The binder covers a stretch of β-strands and adjoining loops on a lipocalin-like domain-containing protein from Cellulophaga. Aromatic and aliphatic side chains fill much of the strand surface, while the loops mix polar, charged and nonpolar groups.

Target sequence: MFFVSCATNNHQFIGKWTIVSIESNSGNEFMNGSLTYVELTADNRYILVLSGDEYSGEYIIDSKNSSIDFIAAPMHIKGTYSLNDTKLHIKAKKYIAEREDEVFGTLYMQLEKYTNLK

The binder is a nanobody (VHH), with this starting sequence: EVQLLESGGGEVQPGGSLRLSCAASGFTLSSALMSWYRQAPGKQREWVSTISGKGTITYAESVKGRFTISRDNAKNTLYLQMSSLRAEDTAVYYCAKITEDAIFPYGNDGVYWGQGTLVTVKP

The predicted pose of the binder on its target:
Amino acid sequence: MFFVSCATNNHQFIGKWTIVSIESNSGNEFMNGSLTYVELTADNRYILVLSGDEYSGEYIIDSKNSSIDFIAAPMHIKGTYSLNDTKLHIKAKKYIAEREDEVFGTLYMQLEKYTNLK
Amino acid sequence: EVQLLESGGGEVQPGGSLRLSCAASGFTLSSALMSWYRQAPGKQREWVSTISGKGTITYAESVKGRFTISRDNAKNTLYLQMSSLRAEDTAVYYCAKITEDAIFPYGNDGVYWGQGTLVTVKP
Repeated sequence: MFFVSCATNNHQFIGKWTIVSIESNSGNEFMNGSLTYVELTADNRYILVLSGDEYSGEYIIDSKNSSIDFIAAPMHIKGTYSLNDTKLHIKAKKYIAEREDEVFGTLYMQLEKYTNLK
Repeated sequence: EVQLLESGGGEVQPGGSLRLSCAASGFTLSSALMSWYRQAPGKQREWVSTISGKGTITYAESVKGRFTISRDNAKNTLYLQMSSLRAEDTAVYYCAKITEDAIFPYGNDGVYWGQGTLVTVKP
């Protein structure tokens, strides 16, 4: 009997997601196409590209609570998600690690799964 | 206009100490989320330490016990006291103000950066 390495139970999240919009504390911002996206990998890493600038870190999904956490030291950007086919909406709070009672701001992200349609 | 000006960098022997300063203007430092970052040649900028407006202090694991962040509200100045310096601490050190509008705490949207001050720890 072979033990196969178990992937995380976040298969529906893995891949490249175009960031359609980001709303921060001061308002909405609509993103321009392929220059702004997040890639979620099977090894629980994200690669975030914001207008050509690239960032990376660890992400954590808790499907029981429909929550996602982007770890971006010194902060966690953590909140609830809704996933419907190719659309992912995240409503998050930004807080300093281990101080969830010290919220520094909010972030609402609307994402669409990147696909190469023929 | 928000401005941040770092100073206090220089060359030091391993095991030595330096104190970095960041003079802030255009805002009240004591109410802001302030951080130190560093960038070694050829590497990405990495977070070092943070002090929040409420006084919450955090450190990257690599600097815990060796670096101390502090501020002087009367001088509107942020400090990083570095001790037990090692070669891997060689980097340009940046002061940053992270605003509530920051998408992520190390990009250009909603984060103000100083020009940096070079710390060189001799091999």

Numbering runs sequentially along each chain and follows no antibody scheme. Every structure and effect on binding described here comes from computation rather than measurement. Each variant is built on, and compared with, the best design so far, called the incumbent.

## Variant 1

Problem: Binder Thr58, in CDR2, only grazes target Pro74 and Ile96. What does T58D do?

Solution: The mutation is expected to help and is kept. Asp58 rests against target Ala97, and the backbone of binder Gly107 gains a hydrogen bond to target Tyr55, although binder Thr56 loses one to target Arg99. No salt bridge appears, so the benefit may come from a small readjustment of the interface.

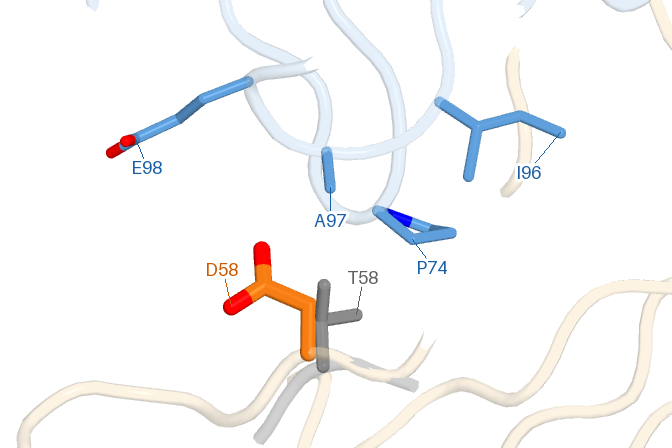
T58D beside target Pro74, Ile96 and Ala97, with the old side chain gray, the new one orange and target residues blue. In every panel, a dashed line is a polar contact in that particular model; the discussion ignores those that don't recur across predictions.

## Variant 2

Problem: Binder Ile57 has no lasting target contact, while Phe104, in CDR3, sits among target Tyr46, Leu48, Phe70, Ala72 and Ile77. How does I57L+F104Y fare?

Solution: The modelled interface improves, and both mutations join the incumbent. Tyr104 hydrogen-bonds to target Tyr46 and lies against it, Leu48, Tyr55 and Ala72, while Leu57 remains unengaged. A ring that also offers a hydroxyl plausibly suits this patch, but neither mutation is tested alone.

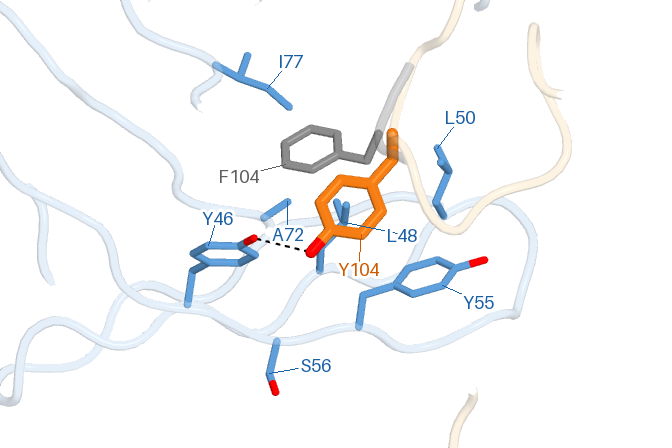
F104Y among target Tyr46, Leu48, Tyr55 and Ala72.

## Variant 3

Problem: Binder Tyr104 hydrogen-bonds to target Tyr46, and binder Tyr106 contacts target Tyr55 and Ala72 and bonds to the Ala73 backbone. What follows from Y104F+Y106G?

Solution: The pair is predicted to be harmless but no improvement, so the incumbent stays. Both hydrogen bonds vanish and Gly106 hardly reaches the target, but Phe104 adds contact with target Phe70 and Ile77. Broader nonpolar packing may offset the losses.

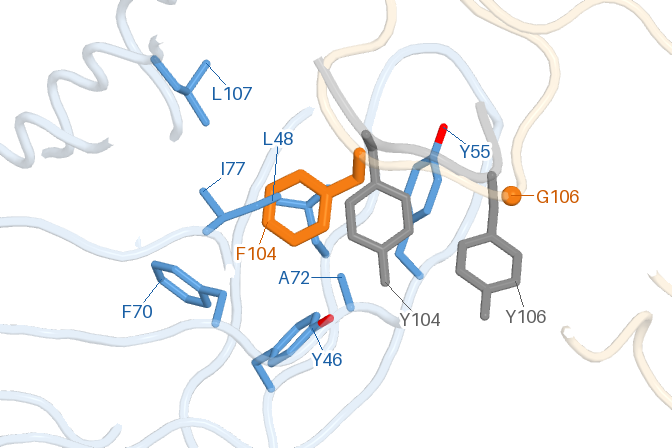
Y104F+Y106G with target Tyr46, Tyr55, Phe70 and Ile77.

## Variant 4

Problem: Binder Asp101, in CDR3, hydrogen-bonds to target Ser24 and Ser26 and to the backbone of Asn25 and Ser26. What is the effect of D101Y?

Solution: Predicted binding is weaker, and the mutation is dropped. Tyr101 leans on target Ser26 but makes none of those bonds. A compact carboxylate can accept hydrogen bonds from closely spaced donors, which a bulky phenol probably cannot match.

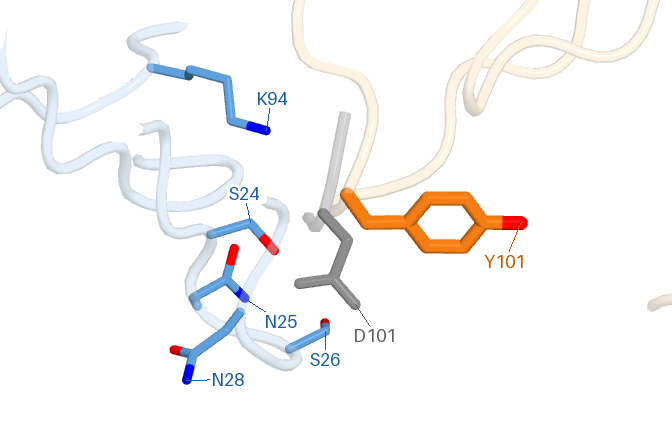
D101Y near target Ser24, Asn25 and Ser26.

## Variant 5

Problem: Binder Glu100, in CDR3, hydrogen-bonds to target Asn25, touches Phe104 and Gly105, and bonds to Lys94 through its own backbone. Binder Tyr104 occupies the patch around target Tyr46. What happens with E100T+Y104M?

Solution: The calculation strongly disfavors this variant. Thr100 keeps target Lys94 and Phe104 but loses Asn25 and Gly105. Met104 stays in the patch without the Tyr46 hydrogen bond or the Ala72 contact. Either set of losses could be responsible.

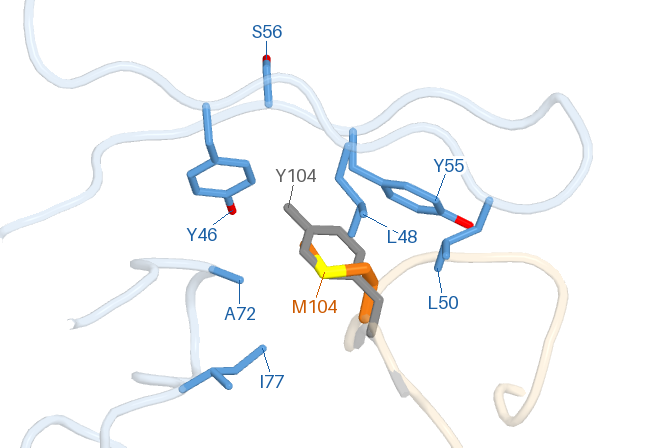
Y104M among target Tyr46, Leu48, Tyr55 and Ala72.

## Variant 6

Problem: Binder Glu100 reaches target Asn25 with a hydrogen bond. Does E100D, one methylene shorter, change anything?

Solution: Predicted binding is about the same, and the incumbent keeps Glu100. Asp100 loses that bond but retains packing with target Asn25, Phe104 and Gly105 and the backbone bond to Lys94. The bond to Asn25 therefore seems dispensable when charge and packing are preserved.

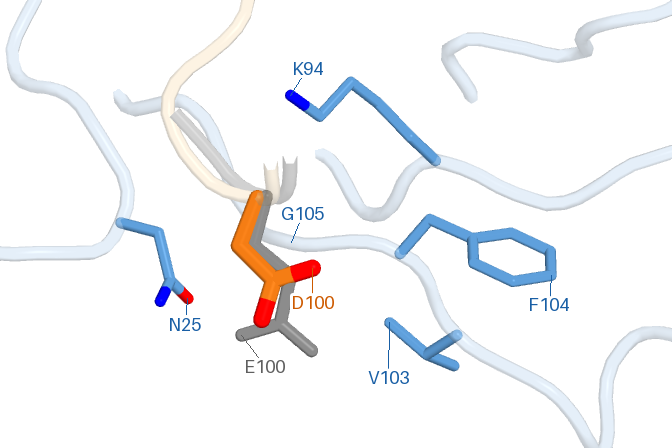
E100D beside target Asn25, Lys94, Phe104 and Gly105.

## Variant 7

Problem: Binder Leu33, in CDR1, rests on target Phe104. How does L33F compare?

Solution: It is expected to hurt, so Leu33 stays. Phe33 keeps target Phe104 and adds Pro74, Met75 and Ile96, while binder Ser52 loses target Phe104 and binder Tyr106 trades target Ala72 for Ala73. The ring may crowd its neighbours, but the contacts do not clearly explain the result.

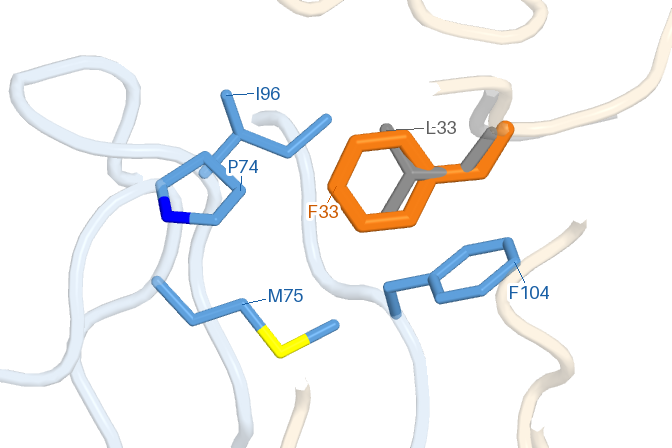
L33F with target Pro74, Met75, Ile96 and Phe104.

## Variant 8

Problem: Binder Thr50, in CDR2, brushes target Pro74 and Ile96, and binder Tyr104 lies against target Tyr46, Leu48, Tyr55 and Ala72. What comes of T50V+Y104R?

Solution: The modelled interface deteriorates sharply, and the nanobody shifts position. Val50 settles onto target Pro74 and Ile96, but Arg104 retains only a glancing contact with Leu50. A charged group probably suits the largely nonpolar patch poorly, though the two effects cannot be separated.

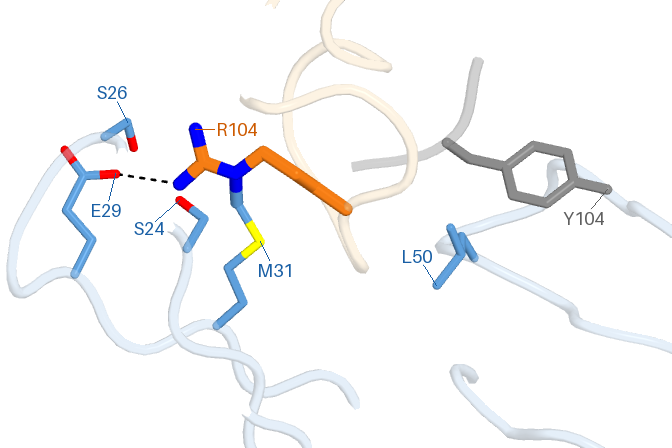
Y104R near target Ser24, Glu29, Met31 and Leu50, with the old binder overlaid on the new pose.

## Variant 9

Problem: In the incumbent, binder Asp58 only skims target Pro74 and Ile96, and binder Tyr104 bonds to target Tyr46. What does D58H+Y104F do?

Solution: The pair is predicted to be harmful. His58 meets target Ile96 and Ala97, while Phe104 gives up the Tyr46 bond and Tyr55 contact for Phe70 and Ile77. Since Y104F also appears in the neutral variant 3, histidine may bear some of the cost, but the accompanying Y106G there clouds the comparison.

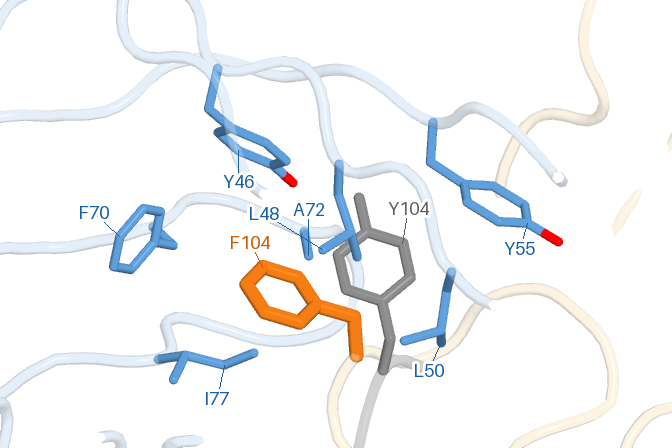
Y104F among target Tyr46, Tyr55, Phe70 and Ile77.

## Variant 10

Problem: Binder Leu33 touches target Phe104, and binder Tyr106 lies by target Tyr55 and Ala72, bonded to the Ala73 backbone. How does L33I+Y106F fare?

Solution: Predicted binding is much weaker. Ile33 still touches target Phe104, but Phe106 relocates among target Ile19, Ile22, Leu48, Phe70, Ile77 and Met109. Variant 3 tolerates losing the Ala73 bond, so a rearranged CDR3 is a likelier cause than that loss alone. Ile33 may also contribute.

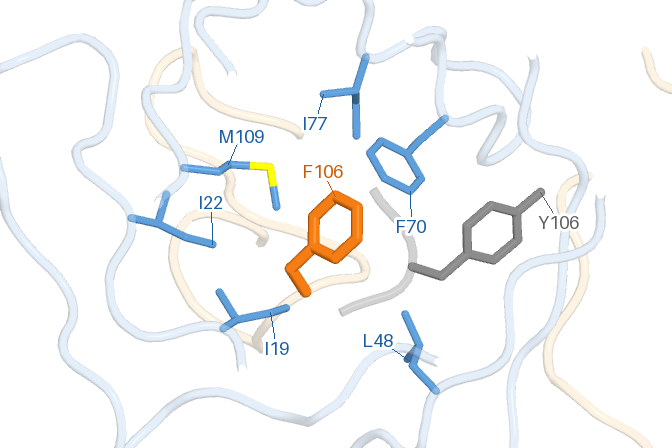
Y106F with target Ile19, Ile22, Phe70 and Met109, the old binder overlaid on the new pose.

## Variant 11

Problem: Binder Asp109, in CDR3, lies against target Phe30. What does the charge reversal D109K do?

Solution: It is expected to hurt greatly. Lys109 still meets target Phe30, while packing elsewhere with target Ser24, Phe104 and Gly105 diminishes. The local contact offers no explanation, though the charge may influence the shape of CDR3.

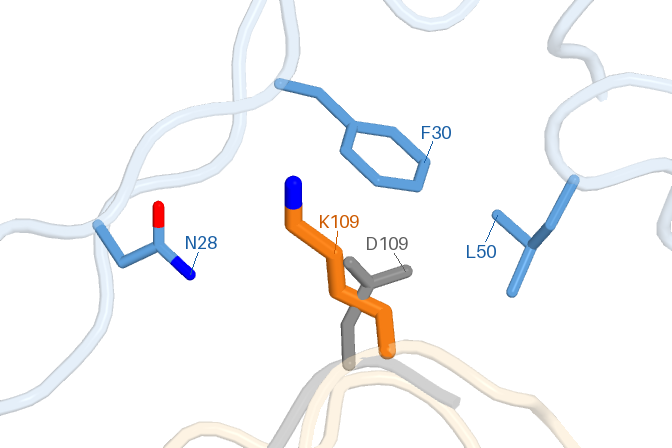
D109K near target Asn28, Phe30 and Leu50.

## Variant 12

Problem: Binder Ser52, in CDR2, hydrogen-bonds to target Glu102 and touches target Phe104, while binder Tyr106 bonds to the target's Ala73 backbone. What follows from S52Y+Y106F?

Solution: The variant is heavily disfavored by the calculation. The nanobody cannot be placed reliably, so no new contacts can be assigned. Tyrosine may be too large for position 52, and Y106F, shared with variant 10, is also suspect.

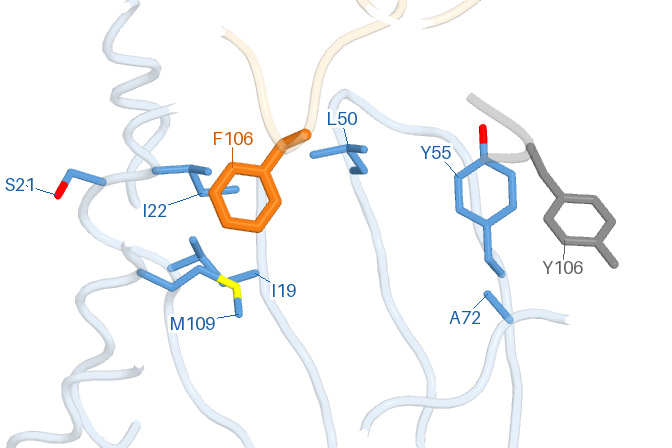
Y106F near target Ile22, Leu50, Tyr55 and Ala72, with the variant overlaid on the incumbent's pose.

## Variant 13

Problem: Binder Tyr104 spans target Tyr46, Leu48, Tyr55 and Ala72. What is the effect of Y104V alone?

Solution: The modelled interface deteriorates badly. Val104 reaches only target Leu48 and Tyr55, and binder Tyr106 switches its hydrogen bond from target Ala73 to Tyr46. This single mutation suggests that hydrophobicity is insufficient without the reach and broad face of a ring.

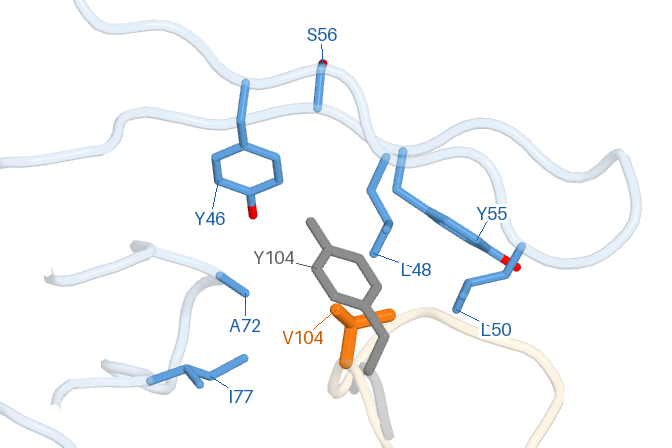
Y104V among target Tyr46, Leu48, Tyr55 and Ala72.

## Variant 14

Problem: Binder Asp101 bonds along target Ser24 to Ser26, and binder Gly107 lightly brushes target Tyr55. What happens with D101N+G107K?

Solution: The pair is predicted to be very harmful. Asn101 bonds to target Ser26 and Asn28 but loses Ser24 and the backbone bonds. Lys107 gains a salt bridge to target Asp53, a bond to the Leu50 backbone and packing with Tyr55. These gains may fail to repay the losses at 101, or replacing glycine may itself strain the loop.

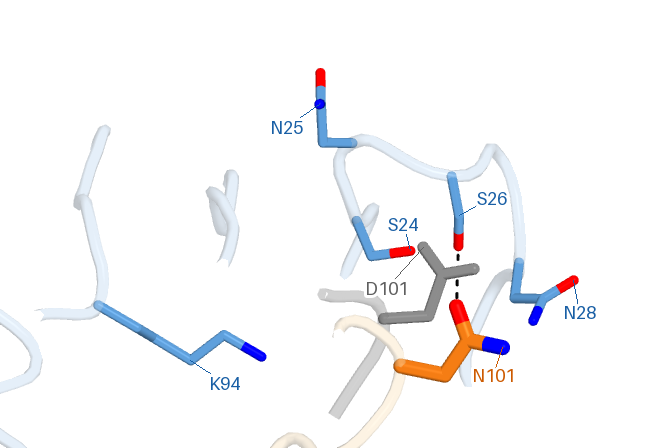
D101N beside target Ser24, Asn25, Ser26 and Asn28.

## Variant 15

Problem: Binder Asp101 engages both side chains and backbone along target Ser24 to Ser26. How does D101T compare?

Solution: Predicted binding is far weaker. Thr101 scarcely meets target Ser26 and Lys94, and binder Glu100 loses hold of target Asn25. Being small and polar is apparently not enough to replace the carboxylate.

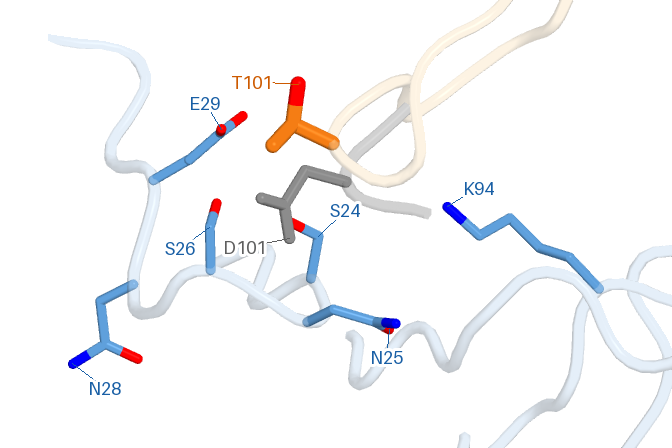
D101T near target Ser24, Asn25, Ser26 and Lys94.

## Variant 16

Problem: Binder Glu100 and Ala102 both hydrogen-bond to target Lys94 through their backbones, and Glu100 also bonds to target Asn25. What comes of E100D+A102D?

Solution: The calculation strongly disfavors the pair and finds no dependable placement for the nanobody. Because E100D alone is neutral, suspicion falls on A102D or the combination. Three consecutive aspartates might repel one another and distort CDR3.

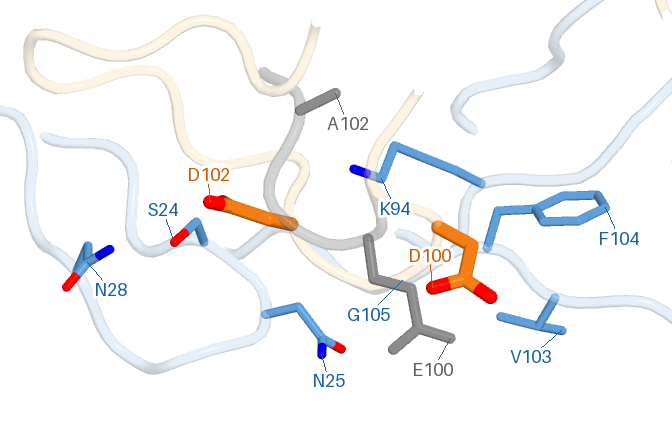
E100D+A102D near target Asn25, Lys94 and Phe104, with the variant overlaid on the incumbent's pose.

## Variant 17

Problem: Binder Thr50 makes only faint contact with target Pro74 and Ile96, while binder Ile103, in CDR3, touches target Ile22, Phe30 and Leu50. What does T50I+I103L do?

Solution: Predicted binding is stronger, and this variant becomes the incumbent. Ile50 fits against target Pro74 and Ile96, Leu103 keeps only Phe30, and binder Tyr106 gains packing with target Ala73. Better nonpolar filling at position 50 is a plausible reason, although neither mutation is isolated, and Val50 makes similar contacts without rescuing variant 8.

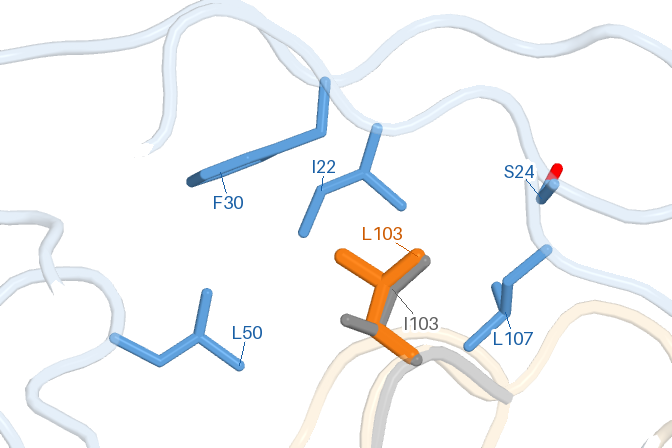
I103L with target Ile22, Phe30 and Leu50.

## What the predictions favor

The best design overall is variant 17, which carries T50I+I57L+T58D+I103L+F104Y. The calculation favors it by a wide margin over the start and models its interface with confidence.

Final sequence: EVQLLESGGGEVQPGGSLRLSCAASGFTLSSALMSWYRQAPGKQREWVSIISGKGTLDYAESVKGRFTISRDNAKNTLYLQMSSLRAEDTAVYYCAKITEDALYPYGNDGVYWGQGTLVTVKP

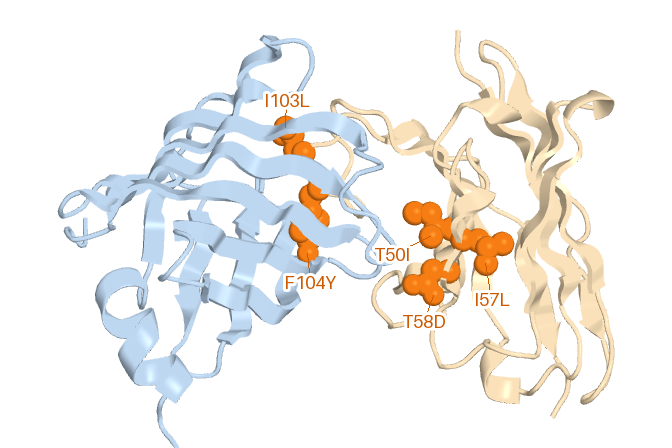
The final complex, with the target pale blue, the binder pale orange and side chains that differ from the start as orange spheres.

The predictions favor two anchors in CDR3. One is an aromatic ring at binder position 104, against target Tyr46, Leu48, Tyr55 and Ala72; tyrosine adds a hydrogen bond, though phenylalanine can serve. The other is aspartate at 101, bonded along target Ser24 to Ser26. Position 100 accepts either acidic residue, and Asp109 is preferred to lysine. Around these, the favored design has leucine at 33 on target Phe104, isoleucine at 50 on target Pro74 and Ile96, small polar residues at 52 and 56 facing target Glu102, and aspartate at 58.

The predictions argue against valine at binder position 104, tyrosine or threonine at 101, and phenylalanine at 33. Methionine or arginine at 104, Asn101, Asp102, Tyr52 and Phe106 also warrant caution in the binder, though they appear only in paired mutations. Added contacts, even a salt bridge, do not ensure stronger predicted binding, particularly when either anchor is disturbed.